Nanobody design against a YCII-related protein

The target is a YCII-related domain-containing protein from Helotiales.

Target sequence: MAEQDASPLRKFESSKMQLEWIVLVEDFPGKELERLDVRHKHVEHVEPRLDPETGVYKMGGIFLHEAPKEGEAMKIRDVASVIKANSAEEALEEVKLDPYYTHGIWDPSTIKIFPFICAVRNPGGYHVRKP

Starting nanobody, numbered sequentially like the target: QVQLVESGGGSVQAGGSLRLSCAASGYTSSIFAMAWFRQAPGKGDERVAVIDTDSGATNYADSVKGRFTISQDNAKNTVYLQMNSLKPEDTALYYCASLTVQGNSPVTINWGQGTQVTVSS

Predicted starting complex, target first:
């Protein structure tokens, strides 16, 4: 369906499609222990933002340096998210509110933010639940 | 569009100091962070220091922490890298980067051409 909408004449209509932003950010090197200390604040911050109706986080995950193998530790590169926002500035403000940013875990010089229109989003339990 | 020009590189003996400058021009009001990187011979790039130009918050690579200081001028168009207690291993091409956020465009990074720092024993 959305694959058929690659026409250069397709117009953006906010009543029919949602503007989102792909966000990538890396940790400063050597912040692994500090990240662990801050993790609970990050989880508390993100949880209300995951609400399917009202939350701005539409997808979250990690980039890896390579595809993982069974039983081995993942080689984490970036944190990745898709954020509903009206501008790049608004998406950046969401990044800056995250405890990983305010506690100096995330490196601002690695931030990438791209406008995005989601063509396909399959239903299912993609959210990570905190125990 | 942002253009970056570095200056202040040169040769110095170990234990000495240098101050690098990176002057930004163009759409500088869209800059939200600036950083210094370095590339030593035969090595990959290393992020040395970063400043959030809005809050003034800074961070440093462990290899330079306590010796190097990133700062910005009042107009936030120029960042500096004060390098003290220099070591031969600090020898590298140093270059700055700016990150910009504006409206409906992606966040972009712009690079300077760099300035050489050489530290002799």

All structures and binding effects described here are computed rather than measured.

1. Problem: Identify the predicted impact on binding strength of aspartate in place of the binder's Asn104, in CDR3. Solution: Predicted strength falls sharply, so the starting design remains the incumbent, the best so far. Asn104 only grazes target Trp21, Asn86 and Pro115, and aspartate grazes just Trp21 and Pro115. Binder Phe37 and Arg47 even gain packing elsewhere. The contacts do not explain the loss, though a negative charge may be unwelcome here.

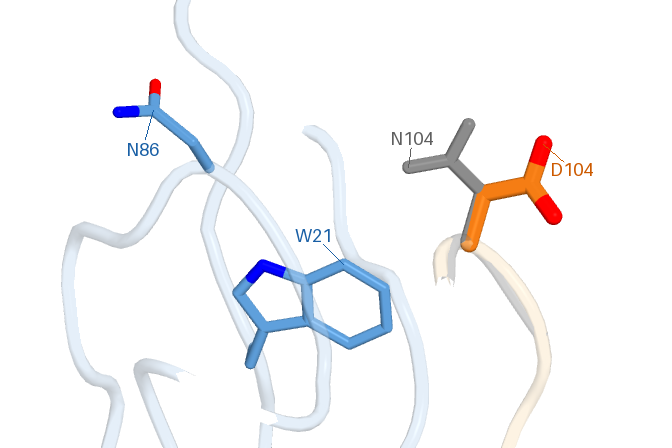
Aspartate (orange) in place of Asn104 (gray), with target Trp21 and Asn86 (blue). These views use one predicted model apiece and draw its polar contacts as dashes; only those that persist from model to model count as bonds in the text.

2. Problem: Is predicted binding lower or higher with tryptophan in place of the binder's Asp52, in CDR2? Solution: Much lower, and the incumbent stays. Aspartate forms a salt bridge with target Lys96 and a hydrogen bond with target Tyr101, whereas the variant cannot be placed reliably on the target. A bulky, uncharged ring probably suits this polar site poorly.

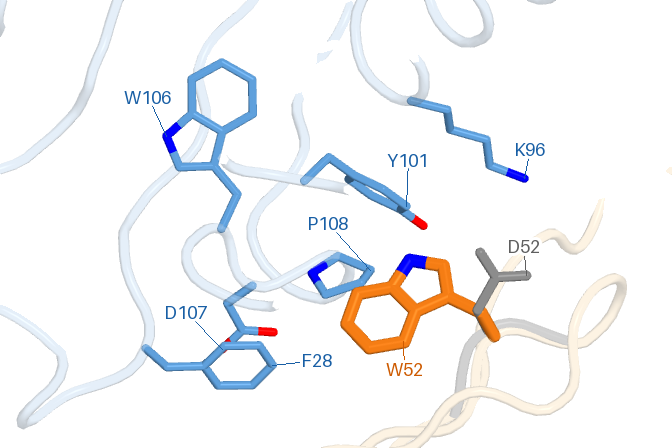
Tryptophan in place of Asp52, laid onto the earlier design's pose, with target residues including Phe28, Lys96 and Tyr101.

3. Problem: A quick check on asparagine in place of the binder's Leu99, in CDR3: predicted gain, loss or wash? Solution: Gain, and this variant becomes the incumbent. Leucine rests against target Ser109, while asparagine hydrogen-bonds to the backbone of target Pro108 and Ile111. Binder Phe32 and Ala33 now pack against Pro108, and binder Arg47 gains a salt bridge with target Glu26, although Asp52 loses its bridge to Lys96. The amide likely helps by satisfying backbone groups that a hydrocarbon cannot.

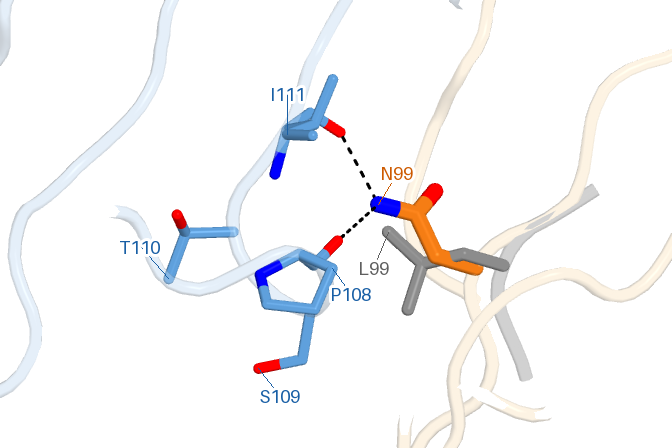
Asparagine in place of Leu99, with target Pro108, Ser109, Thr110 and Ile111.

4. Problem: Does glutamine in place of the binder's Asn59, in CDR2, push predicted affinity up or down? Solution: Neither, it seems, so the incumbent stays. The longer amide keeps the contact with target Phe28, reaches target Gly104 and hydrogen-bonds to target Lys31. Binder Arg47 gains target Pro29, while binder Val50 loses target Ser109. Extra contacts need not bring a net benefit.

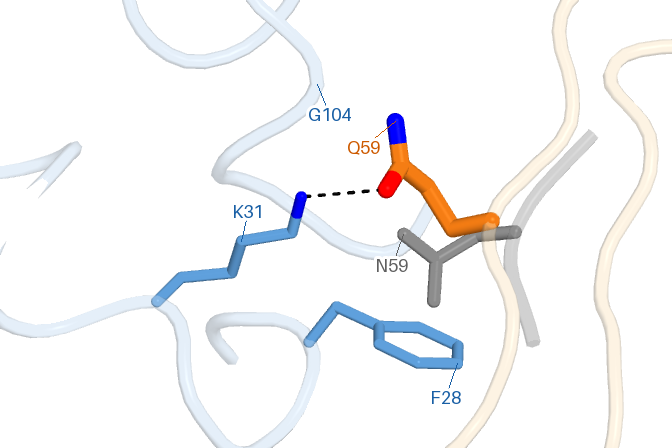
Glutamine in place of Asn59, with target Phe28, Lys31 and Gly104.

5. Problem: Identify the predicted impact of isoleucine in place of the binder's Val50, in CDR2. Solution: Modelled binding weakens greatly, and the replacement is dropped. Both side chains lie against target Phe28, Pro108 and Ser109. However, binder Ala33 loses Pro108, and binder Arg47 loses its salt bridge with target Glu26 and its packing against target Asp107. The extra carbon may unsettle a close fit at its neighbors' expense.

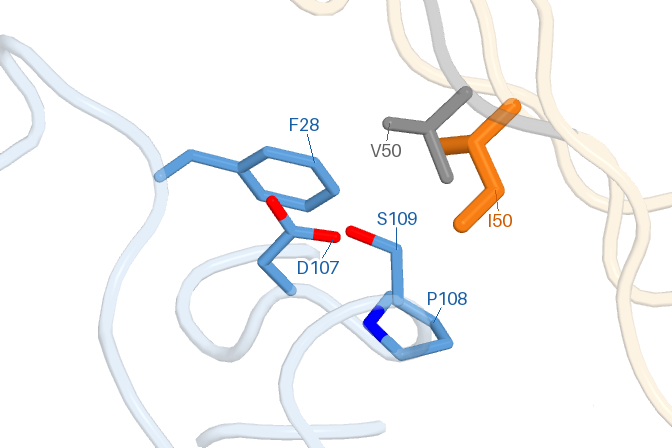
Isoleucine in place of Val50, with target Phe28, Asp107, Pro108 and Ser109.

6. Problem: Is predicted binding lower or higher with isoleucine in place of the binder's Asn99? Solution: Far lower, so asparagine stays. Isoleucine trades the hydrogen bonds to the backbone of target Pro108 and Ile111 for packing against target Ser109, as leucine had. Binder Phe32 and Ala33 lose Pro108, and binder Arg47 gives up target Glu26 while gaining target Phe28. Two hydrophobic residues trailing asparagine suggest that its hydrogen bonds matter.

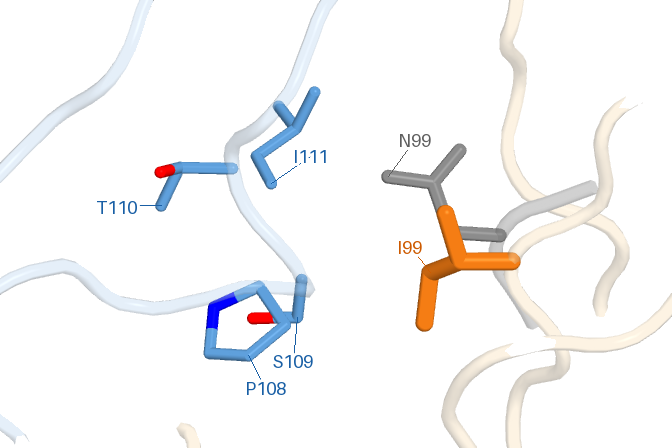
Isoleucine in place of Asn99, with target Pro108, Ser109, Thr110 and Ile111.

7. Problem: Threonine in place of the binder's Asn104: predicted gain, loss or wash? Solution: Wash, and the incumbent stays. Asparagine brushes target Trp21, Asn86, Ser87 and Pro115, and threonine brushes all but Ser87. Tolerance of this neutral residue supports the idea that aspartate's charge is the trouble.

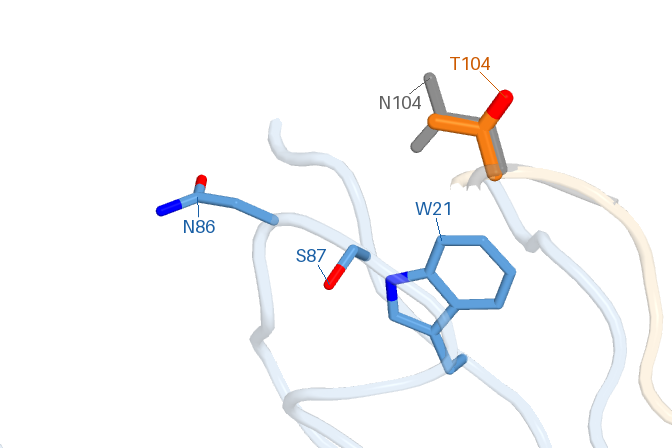
Threonine in place of Asn104, with target Trp21, Asn86 and Ser87.

8. Problem: Would you expect serine in place of the binder's Asp52 to push affinity up or down? Solution: Steeply down in the prediction, so aspartate stays. Serine keeps the hydrogen bond to target Tyr101, and binder Asp54 and Arg47 make new contacts. Yet Arg47 loses its bridge to target Glu26 and its packing against target Asp107, and binder Val50 loses target Pro108. With small and large neutral residues both faring poorly, the charge near target Lys96 may matter even without a direct salt bridge.

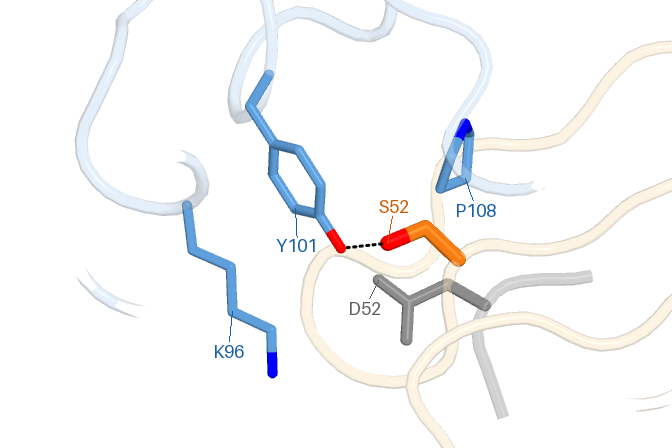
Serine in place of Asp52, with target Lys96, Tyr101 and Pro108.

9. Problem: Identify the predicted impact of aspartate in place of the binder's Val107, in CDR3. Solution: Computed binding strength decreases, and the incumbent stays. Valine packs against target Ile111, Lys112 and Ile113, and pairs backbone to backbone with Ile113 in a target strand. Aspartate holds no lasting contact. Binder Ile109 gains Lys112, but binder Thr108 loses target Phe114. A carboxylate presumably suits neither the hydrophobic surface nor the strand pairing.

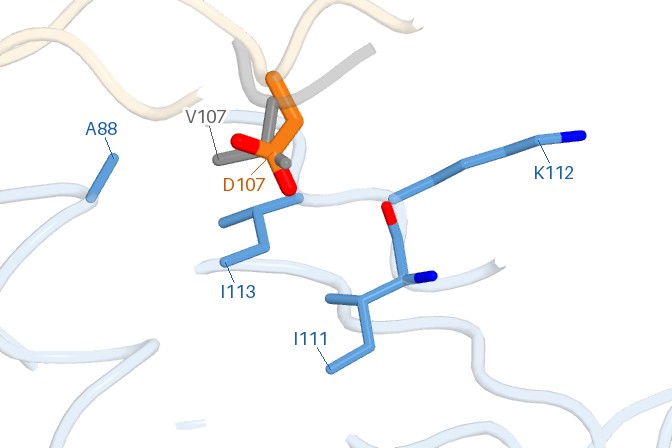
Aspartate in place of Val107, with target Ala88, Ile111, Lys112 and Ile113.

10. Problem: Is predicted binding lower or higher with proline in place of the binder's Ile109, in CDR3? Solution: Higher, and this variant, which retains Asn99, becomes the incumbent. Isoleucine only skims target Ser109, Thr110 and Lys112, whereas proline settles against Lys112. So small a change does not establish the cause, and shedding an awkwardly branched isoleucine may count as much as adding the ring.

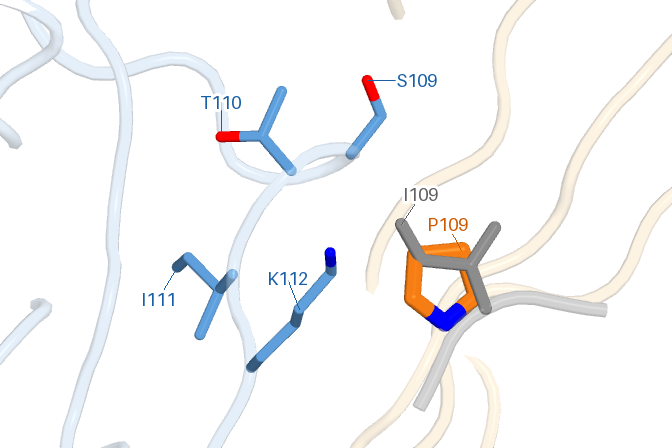
Proline in place of Ile109, with target Ser109, Thr110, Ile111 and Lys112.

11. Problem: A quick check on lysine in place of the binder's Ser105, in CDR3: predicted gain, loss or wash? Solution: Wash, so serine stays. Both residues make only glancing contact with target Trp21 and Ala88. The side chain probably faces mostly solvent, where length and positive charge matter little.

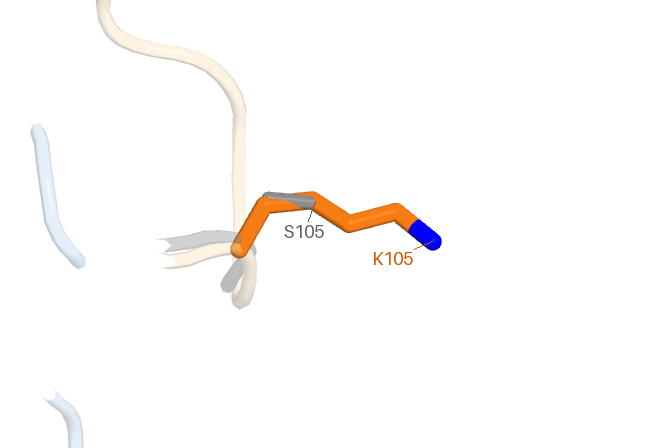
Lysine in place of Ser105, with no target residue close enough to be drawn.

12. Problem: Does glutamine in place of the binder's Asn104 push predicted affinity up or down? Solution: Neither direction, and the incumbent stays. Like threonine, glutamine keeps faint contact with target Trp21, Asn86 and Pro115 and loses Ser87. Neutral polar side chains appear interchangeable here.

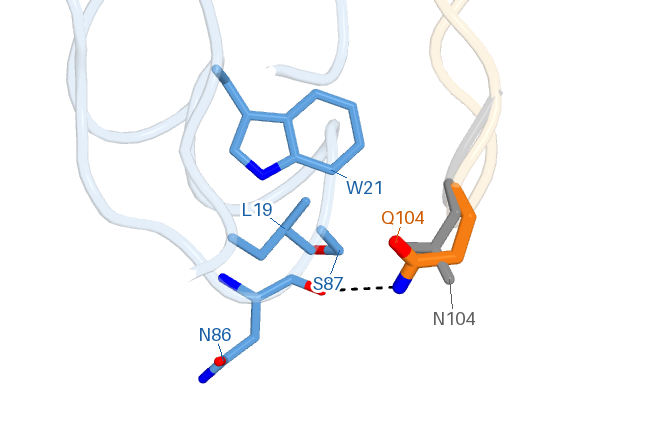
Glutamine in place of Asn104, with target Leu19, Trp21, Asn86 and Ser87.

13. Problem: Identify the predicted impact of tyrosine in place of the binder's Val50. Solution: Modelled binding weakens, so valine stays. Tyrosine keeps target Phe28 and Pro108 but loses target Ser109. Both larger residues trail valine, which suggests limited room, although size cannot be everything, since isoleucine costs more than tyrosine.

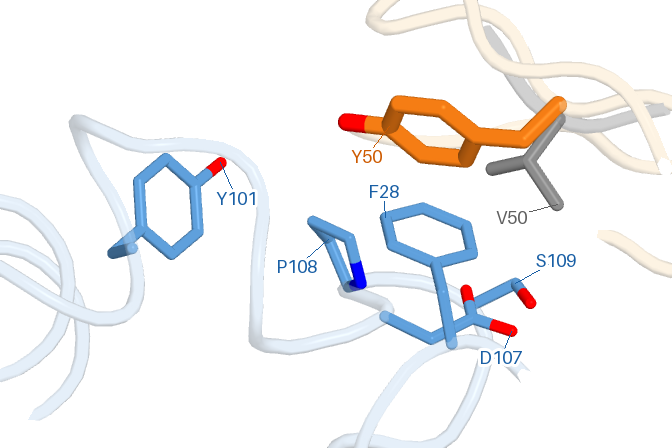
Tyrosine in place of Val50, with target residues including Phe28, Pro108 and Ser109.

14. Problem: Is predicted binding lower or higher with leucine in place of the binder's Pro109? Solution: Essentially the same, and proline stays. Leucine gives up the packing against target Lys112 and merely brushes target Ser109. Neither that packing nor proline's rigidity therefore seems essential, and the earlier gain may owe more to removing isoleucine.

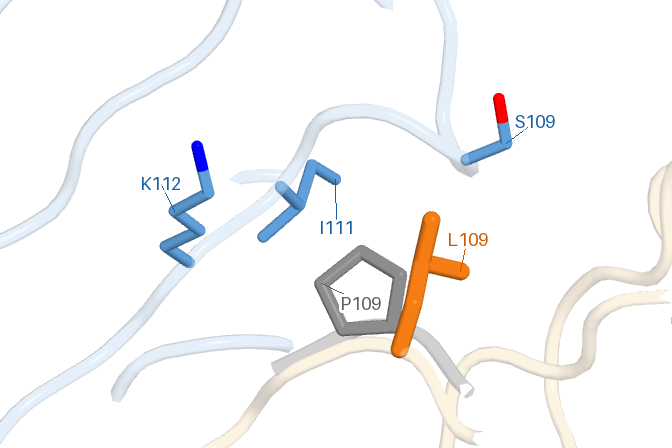
Leucine in place of Pro109, with target Ser109, Ile111 and Lys112.

15. Problem: Leucine in place of the binder's Thr108, in CDR3: predicted gain, loss or wash? Solution: Wash, and the incumbent stays. Leucine keeps threonine's contact with target Phe114 and adds target Lys112, but binder Pro106 loses Phe114. The gain and loss may cancel.

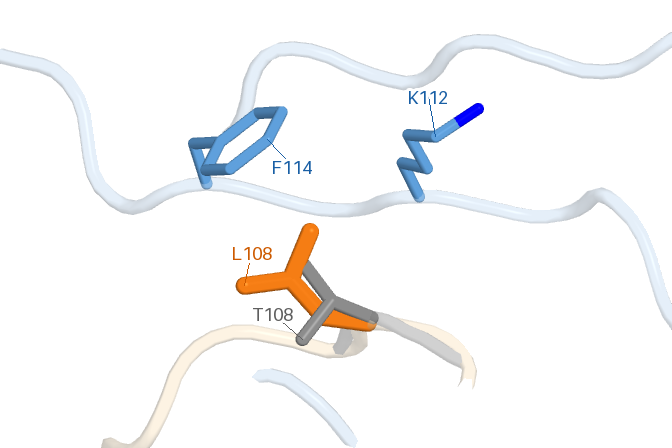
Leucine in place of Thr108, with target Lys112 and Phe114.

16. Problem: Would you expect histidine in place of the binder's Gly103, in CDR3, to push affinity up or down? Solution: Neither, by the prediction, so glycine stays. Both residues hydrogen-bond through their backbone to target Ala88 and Glu89, and histidine adds packing against target Ser87. The main chain appears to do the work here.

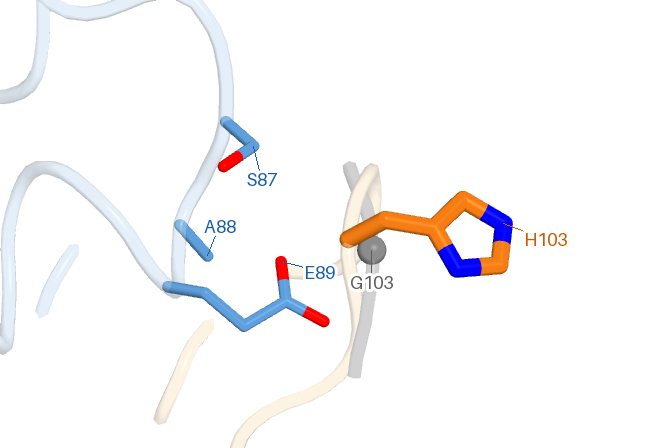
Histidine in place of Gly103, with target Ser87, Ala88 and Glu89.

17. Problem: Identify the predicted impact of glutamate in place of the binder's Asp54, in CDR2. Solution: Expected binding strength is about unchanged, and the incumbent stays. Both acids form a salt bridge with target Lys96. The longer glutamate also approaches the like charge of target Glu93, with no evident net penalty.

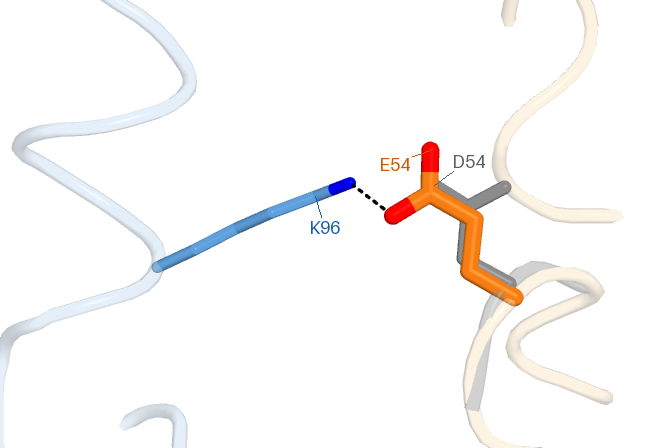
Glutamate in place of Asp54, with target Lys96.

The best design carries asparagine in place of Leu99 and proline in place of Ile109. It is predicted to bind far better than the starting nanobody, and its interface is modelled with confidence.

Final sequence: QVQLVESGGGSVQAGGSLRLSCAASGYTSSIFAMAWFRQAPGKGDERVAVIDTDSGATNYADSVKGRFTISQDNAKNTVYLQMNSLKPEDTALYYCASNTVQGNSPVTPNWGQGTQVTVSS

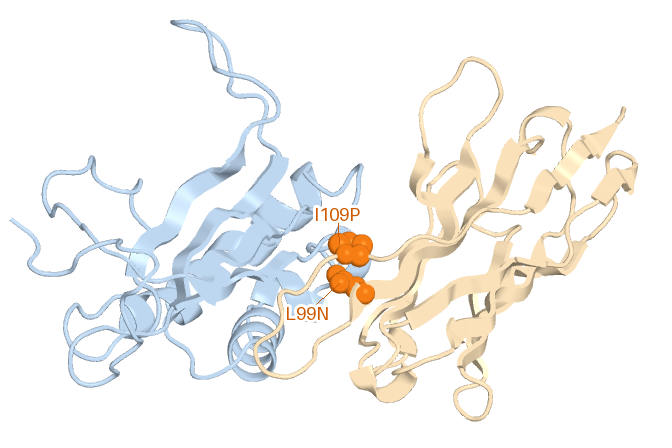
The final complex, with the target pale blue, the binder pale orange and the side chains that differ from the start as orange spheres.

In CDR3, the predictions favor asparagine at binder position 99, bonding to the backbone of target Pro108 and Ile111, and valine at 107, lying against Ile111 and Ile113. In CDR2, they favor a compact valine at 50 against target Phe28 and Pro108, aspartate at 52 beside target Tyr101, and either acid at 54 facing target Lys96. Binder Phe32, Ala33, Val101 and Pro106 supply further packing, and framework Arg47 pairs with target Asp107, though none of these is varied here.

The predictions leave more freedom at binder positions 59, 103, 105 and 108, accept neutral polar residues at 104, and prefer proline or leucine to isoleucine at 109. They argue against hydrophobic residues at 99, enlarging Val50, removing the acid at 52, and placing aspartate at 104 or 107.